The target is a MORN repeat protein from Leptospira.

Target sequence: MAYENGDRFDGEFFEDIKHGSGIYHYSNGDVFEGEYQFGYKEGPGVYRYANGDQYIGSYSKGKRQGLGKYIYFDGLILDGYWENNHLQGNAKIVNAKGSLVLEGTWKDSRWIGIAPTSSSTNTVEIPNP

Starting nanobody, numbered sequentially along the chain: QVQLVESGGGSVQAGGSLRLSCAASGKFSSIKGVGWFRQAPGKEREGVAALLKRLGAPYYADSVKGRFTVSLDNAKNTVYLQMNSLKPEDTALYYCAAATEYGVRLLNPDNFAYWGQGTQVTVSA

Backbone model:
């Protein structure tokens, strides 16, 4: 299906609503491949950004939810738990070879730190779908 | 190629503060990590603080946690080390370094491909 905004969907429908497996091509060059329920991303999926980044993991009601990996185009990987599009709690930062670079705590996609007594924290912006 | 130039070193009494700067020029877009190392006379070079450029995620040696802060100004391609509550044991030649790969053990000098000339920090009792 081709939309007026330049988006395209190739996949399954139930009563004219995206439902089942499909591939959604955004006009900006992003591509989502995965499961839909009643028009929303639901269950496993892969979101490929036009810039070469990608997300591989679970969705619920169109939002990143559950275990997932955010993979930067340069090979850095954020591996952790997502809630409402945001990385939350403990996560591993790994390189393209799968080796651990850092591990620490996140809240609302913001790096909190490695040790509870350290007050050093930086904010990280992770693009939302 | 990346060139790194440190500044901001000097002499200070114990308890004082200094801010080191490291101006990067050349292909800074290829850099994945930045860090600060130091070498006191008669000692091996040791990692002080490092930062993953993409994430802004800092990592510190235990000896400087809570006293030192590493940061990066991407608009100026400049790495900073804010050093507070300085001790005589912090006296060393401080080097800025840049990494082109995501290596393990972020404060391992073997992960860093480019190095500055160093800036001296002297802390008197």
């Amino acid at each position: 299906m081709a939309y007026e905004n330049g988006d395209r969907f190739d996949g399954e429908f139930f009563e004219d609503i995206k439902h089942g497996s499909g591939i959604y091509h955004y006009s900006n060059g992003d591509v989502f491949e995965g499961e839909y329920q009643f028009g929303y991303k639901e269950g496993p999926g892969v979101y490929r950004y036009a810039n070469g980044d990608q997300y591989i993991g679970s969705y619920s009601k169109g939002k990143r939810q559950g275990l997932g990996k955010y993979i930067y185009f340069d090979g850095l990987i954020l591996d952790g738990y997502w809630e409402n599009n945001h990385l939350q709690g403990n996560a591993k930062i790994v390189n393209a070879k799968g080796s651990l670079v850092l591990e620490g705590t996140w809240k609302d996609s913001r790096w909190i730190g490695i040790a509870p007594t350290s007050s050093s924290t930086n904010t990280v912006e992770i693009p939302n779908p | 190629q990346v060139q790194l130039v440190e500044s901001g070193g000097g002499s200070v009494q114990a308890g004082g503060s200094l801010r080191l700067s490291c101006a990067a020029s050349g292909k800074f877009s290829s850099i994945k990590g930045v860090g600060w190392f130091r070498q006191a006379p008669g000692k091996e070079r040791e990692g002080v603080a490092a930062l993953l450029k993409r994430l802004g995620a800092p990592y510190y040696a235990d000896s400087v946690k809570g006293r030192f802060t590493v940061s990066l100004d991407n608009a100026k391609n400049t790495v900073y080390l804010q050093m507070n509550s300085l001790k005589p044991e912090d006296t060393a030649l401080y080097y800025c370094a840049a990494a082109t790969e995501y290596g393990v053990r972020l404060l391992n000098p073997d992960n860093f491909a480019y190095w500055g000339q160093g800036t001296q920090v002297t802390v008197s009792a």

Every structure and binding outcome described here is computed rather than measured.

The first mutant combines R54->S, L55->D and G56->P in the binder's CDR2 and is far inferior by the score. No reliable pose emerges. Originally, R54 forms a salt bridge with target D74, L55 lies against target Y72, L76, L78, I93 and V124, and the G56 backbone hydrogen-bonds to target N122. Losing the bridge, burying a charge or stiffening the loop could each be responsible.

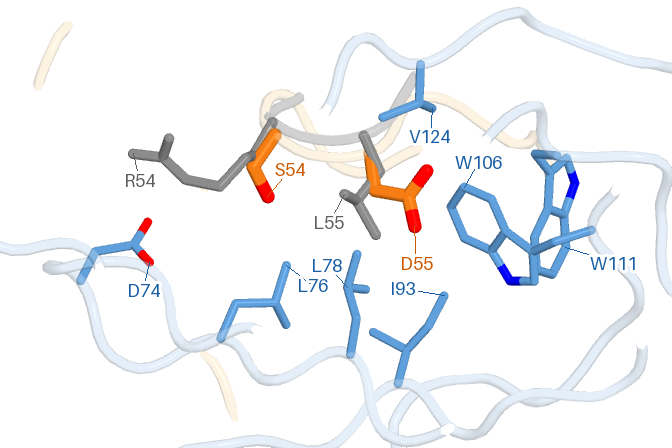
L55->D and R54->S overlaid on the earlier pose near target D74, L76 and I93, with old side chains gray, new ones orange and target residues blue. These views use one predicted model apiece and draw its polar contacts as dashes; the description keeps to bonds found in a majority of the models.

Applied to the starting design, L55->T, G56->E and Y59->R are predicted to diminish binding greatly. The complex is again uncertain. Threonine offers the hydrophobic patch less surface than leucine, while arginine replaces a CDR2 ring that rests on target L102 and I114.

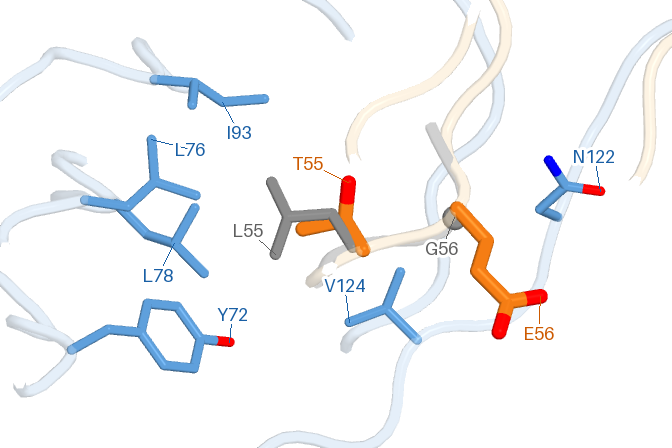
L55->T and G56->E overlaid on the earlier pose near target Y72, L76 and N122.

With R54->K, A57->I and the CDR3 substitution D110->A, the mutant is far superior by the score and becomes the baseline. Lysine keeps both the salt bridge to target D74 and the packing on Y72. Where alanine reaches only target W111, isoleucine also reaches L102, and binder position 110 makes no steady contact in either form. The added hydrophobic packing plausibly helps, though it is not tested alone, and two contacts lapse: binder L52 with target V101, and binder L55 with target L78.

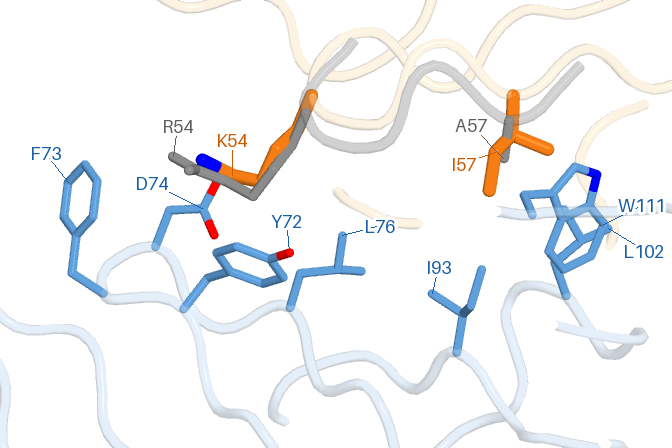
R54->K and A57->I with target Y72, D74, L102 and W111.

The single CDR3 substitution L106->Q is predicted to diminish binding sharply. The baseline leucine sits against target V101 and L102, whereas glutamine yields no dependable pose. A polar amide probably suits these aliphatic strand residues poorly.

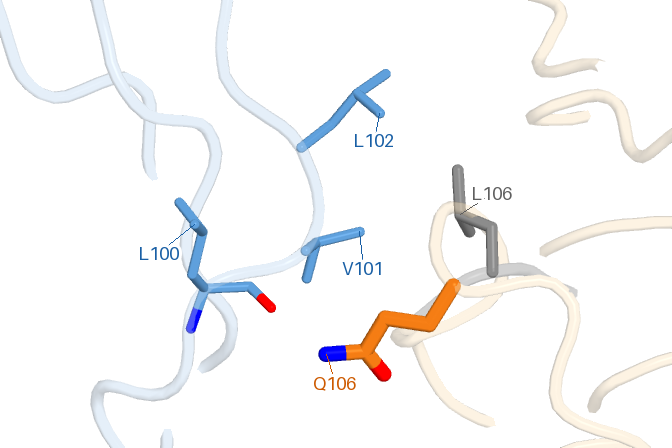
L106->Q overlaid on the earlier pose beside target L100, V101 and L102.

Next come I57->T, Y102->F and G103->A, together far inferior by the score. The binder cannot be placed reliably. Its CDR3 residue Y102 normally packs on target D74 and L76, hydrogen-bonds to D74 and makes a backbone hydrogen bond to N95. Phenylalanine lacks the hydroxyl, threonine reduces the hydrophobic surface at 57, and alanine adds bulk where glycine grazes target V101.

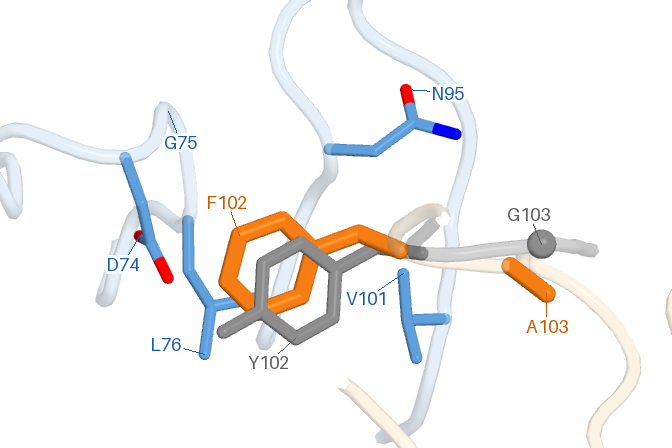
Y102->F and G103->A overlaid on the earlier pose near target D74, L76, N95 and V101.

Pairing L55->M with I57->E gives a large predicted drop in binding. The pose is unresolved. Methionine is more flexible than the leucine lying on target Y72, L76 and I93, and glutamate would bring a charge against target L102 and W111.

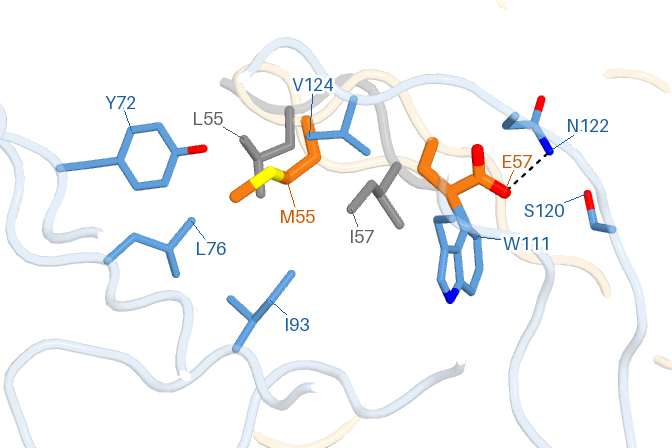
L55->M and I57->E with target Y72, L76, I93 and W111.

The mutant carrying L52->F, Y102->F and G103->F is far inferior by the score. No trustworthy complex forms. In the baseline, binder L52 only brushes target L76 and I93, and G103 brushes V101, but light contact need not mean room for a ring. The tyrosine hydroxyl is also missing again.

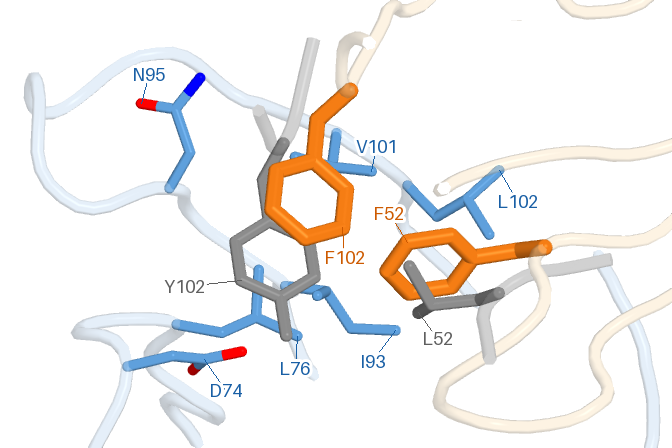
Y102->F and L52->F with target D74, L76, I93 and V101.

L55->F, I57->F and L106->N are predicted to diminish binding severely. The pose remains in doubt. Two aliphatic CDR2 contacts become bulky rings, but the amide facing target V101 and L102 might suffice to explain the result, given the earlier glutamine.

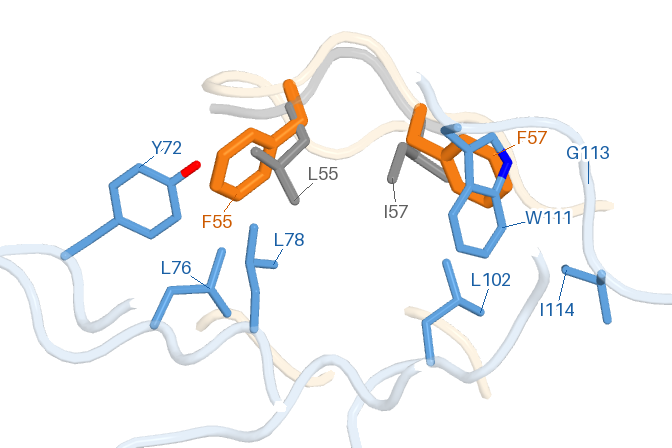
L55->F and I57->F overlaid on the earlier pose near target Y72, L76, L102 and W111.

By the score, I57->W with L106->F is far inferior. Both binder positions normally pack on target L102, and enlarging them together leaves no convincing pose. As both stay hydrophobic, size or shape probably matters too.

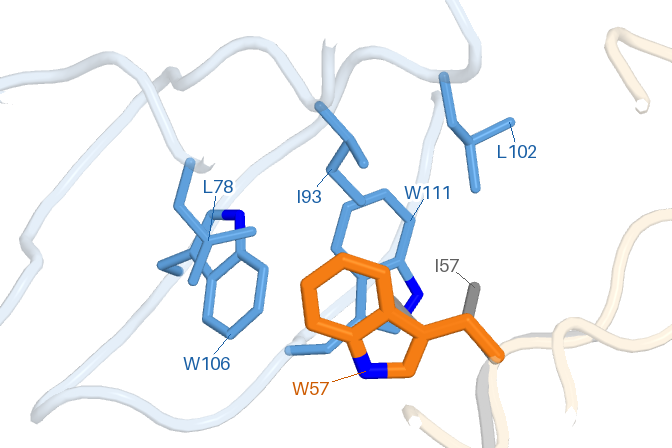
I57->W overlaid on the earlier pose near target L102, W106 and W111.

R105->K in CDR3 leaves predicted binding essentially unchanged, and the baseline stands. Neither residue touches the target steadily, and the positive charge is conserved.

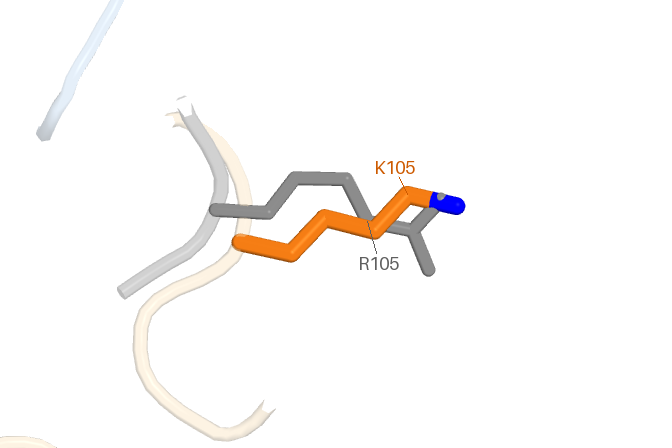
R105->K, with no target residue close enough to be drawn.

The CDR1 substitution G33->F is predicted to boost binding and is carried forward. Glycine makes no steady contact, whereas phenylalanine packs on target V101, and binder L52 now settles against target L76. The ring appears to fill unused space at the hydrophobic surface.

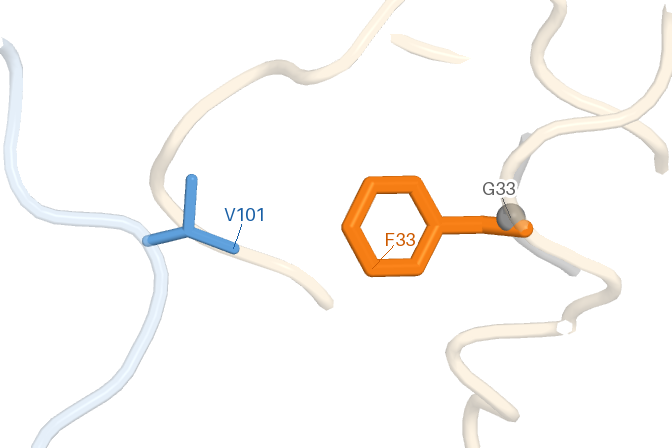
G33->F beside target V101.

Against this baseline, Y59->D with G103->E is inferior by the score. Aspartate still meets target L102 and I114, and glutamate only skims target N95 and V101. Binder L52 gains target L102, while binder V104 loses target S99. Carboxylates beside nonpolar groups may pay for shedding water without gaining a charged partner.

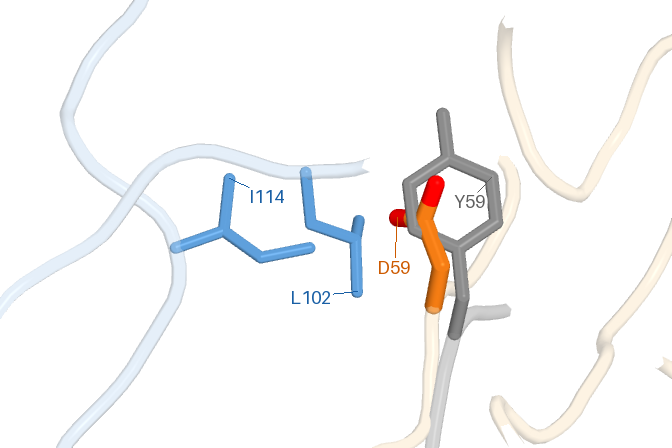
Y59->D with target L102 and I114.

Combining G56->N with V104->G is superior by the score, and both substitutions enter the baseline. Binder position 56 has no steady contact before or after. In CDR3, valine rests on target S99, whereas glycine lightly touches N95, L100 and V101. Binder R105 gains a backbone-to-backbone hydrogen bond with target L100, and binder L52 adds target V101 and L102. Removing the side chain may let the loop lie closer, although asparagine's share is unknown.

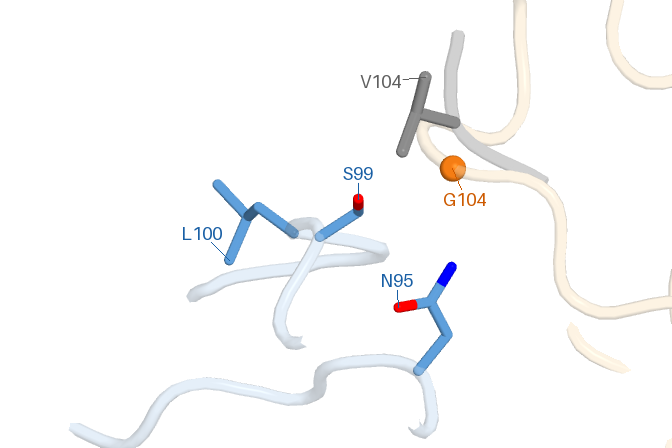
V104->G with target N95, S99 and L100.

L52->M with the reversal G104->V is predicted to diminish binding. Leucine in CDR2 spans target L76, I93, V101 and L102, of which methionine keeps only L76. Valine returns to target S99, and the backbone bond from binder R105 to target L100 disappears. This fits a preference for glycine at 104, without separating the two substitutions.

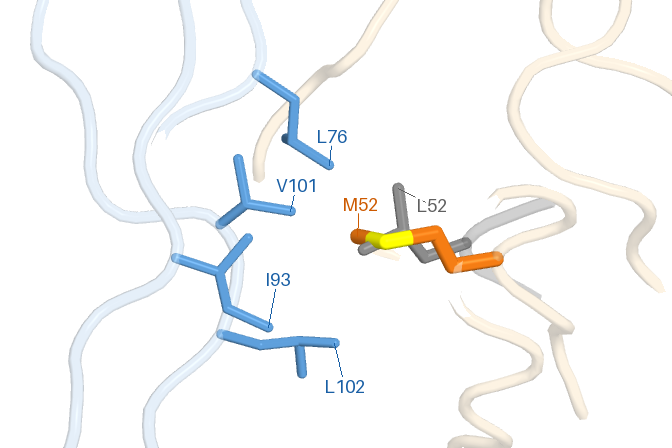
L52->M with target L76, I93, V101 and L102.

The mutant with L55->I and G104->L proves far inferior by the score. Isoleucine adds target I93 and V124 to the leucine's Y72 and L76, and binder K54 gains target L76. However, the new leucine at 104 rests on target S99, and binder L52 loses target I93, V101 and L102. A side chain at 104 may again hold the binder away from this patch, outweighing the gains.

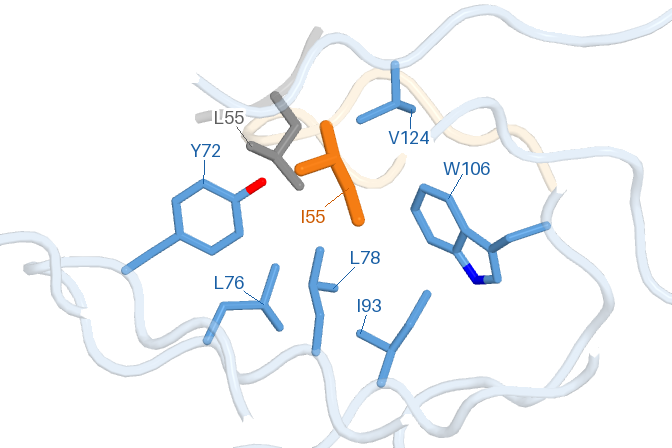
L55->I with target Y72, L76, I93 and V124.

Together, L52->A, G103->D and L106->F are predicted to diminish binding greatly. No credible pose is found. Alanine cannot match the reach of binder L52, aspartate adds a charge where glycine grazes target N95, and a ring replaces the leucine lying on target L102.

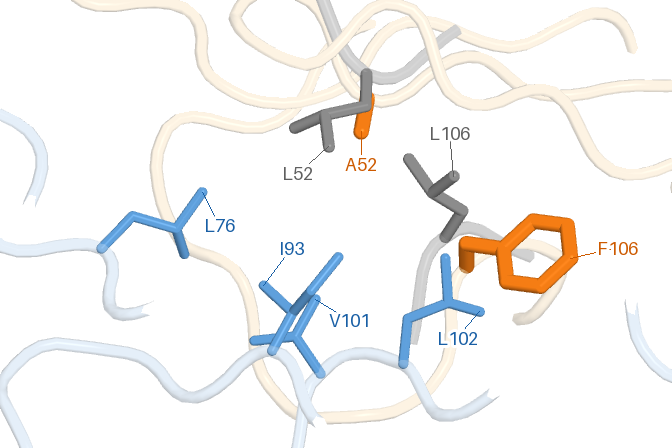
L52->A and L106->F with target L76, I93, V101 and L102.

The best design carries G33->F, R54->K, G56->N, A57->I, V104->G and D110->A. It is far superior to the start by the score, and its interface is predicted with confidence.

Final sequence: QVQLVESGGGSVQAGGSLRLSCAASGKFSSIKFVGWFRQAPGKEREGVAALLKKLNIPYYADSVKGRFTVSLDNAKNTVYLQMNSLKPEDTALYYCAAATEYGGRLLNPANFAYWGQGTQVTVSA

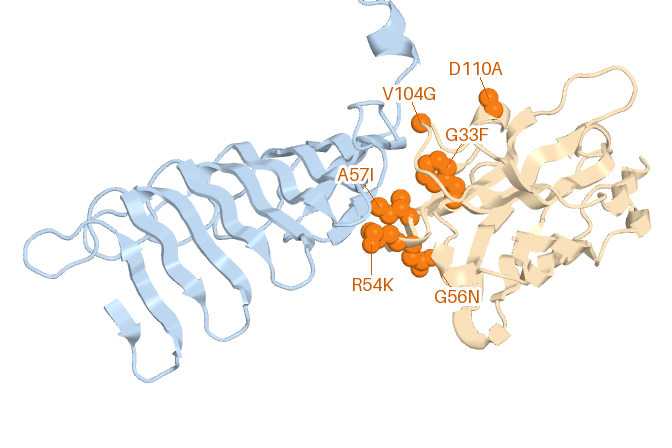
The whole final complex, with the target pale blue, the binder pale orange and side chains that differ from the start as orange spheres.

The predictions favor a binder that covers the target's hydrophobic strands with closely fitted, mostly aliphatic side chains. Binder L52 spans target L76, I93, V101 and L102; binder L55 covers target Y72 and L76; and binder I57 meets target L102, W106 and W111. Binder L106 adds to the packing on target L102. Rings suit binder position 33, against target V101, and position 59, against target L102 and I114.

Polar recognition centers on target D74, which takes a salt bridge from lysine or arginine at binder position 54, a hydrogen bond from binder Y102 and packing from binder K32. The predictions also favor glycine at binder positions 103 and 104, in a loop that makes backbone hydrogen bonds to target N95 and L100.

They disfavor polar or charged groups on the hydrophobic patch, rings at binder positions 52, 55, 57 and 106, and loss of the Y102 hydroxyl. Only F33 and the preference for leucine over glutamine at 106 rest on single substitutions; the other preferences are inferred from contacts and combined changes.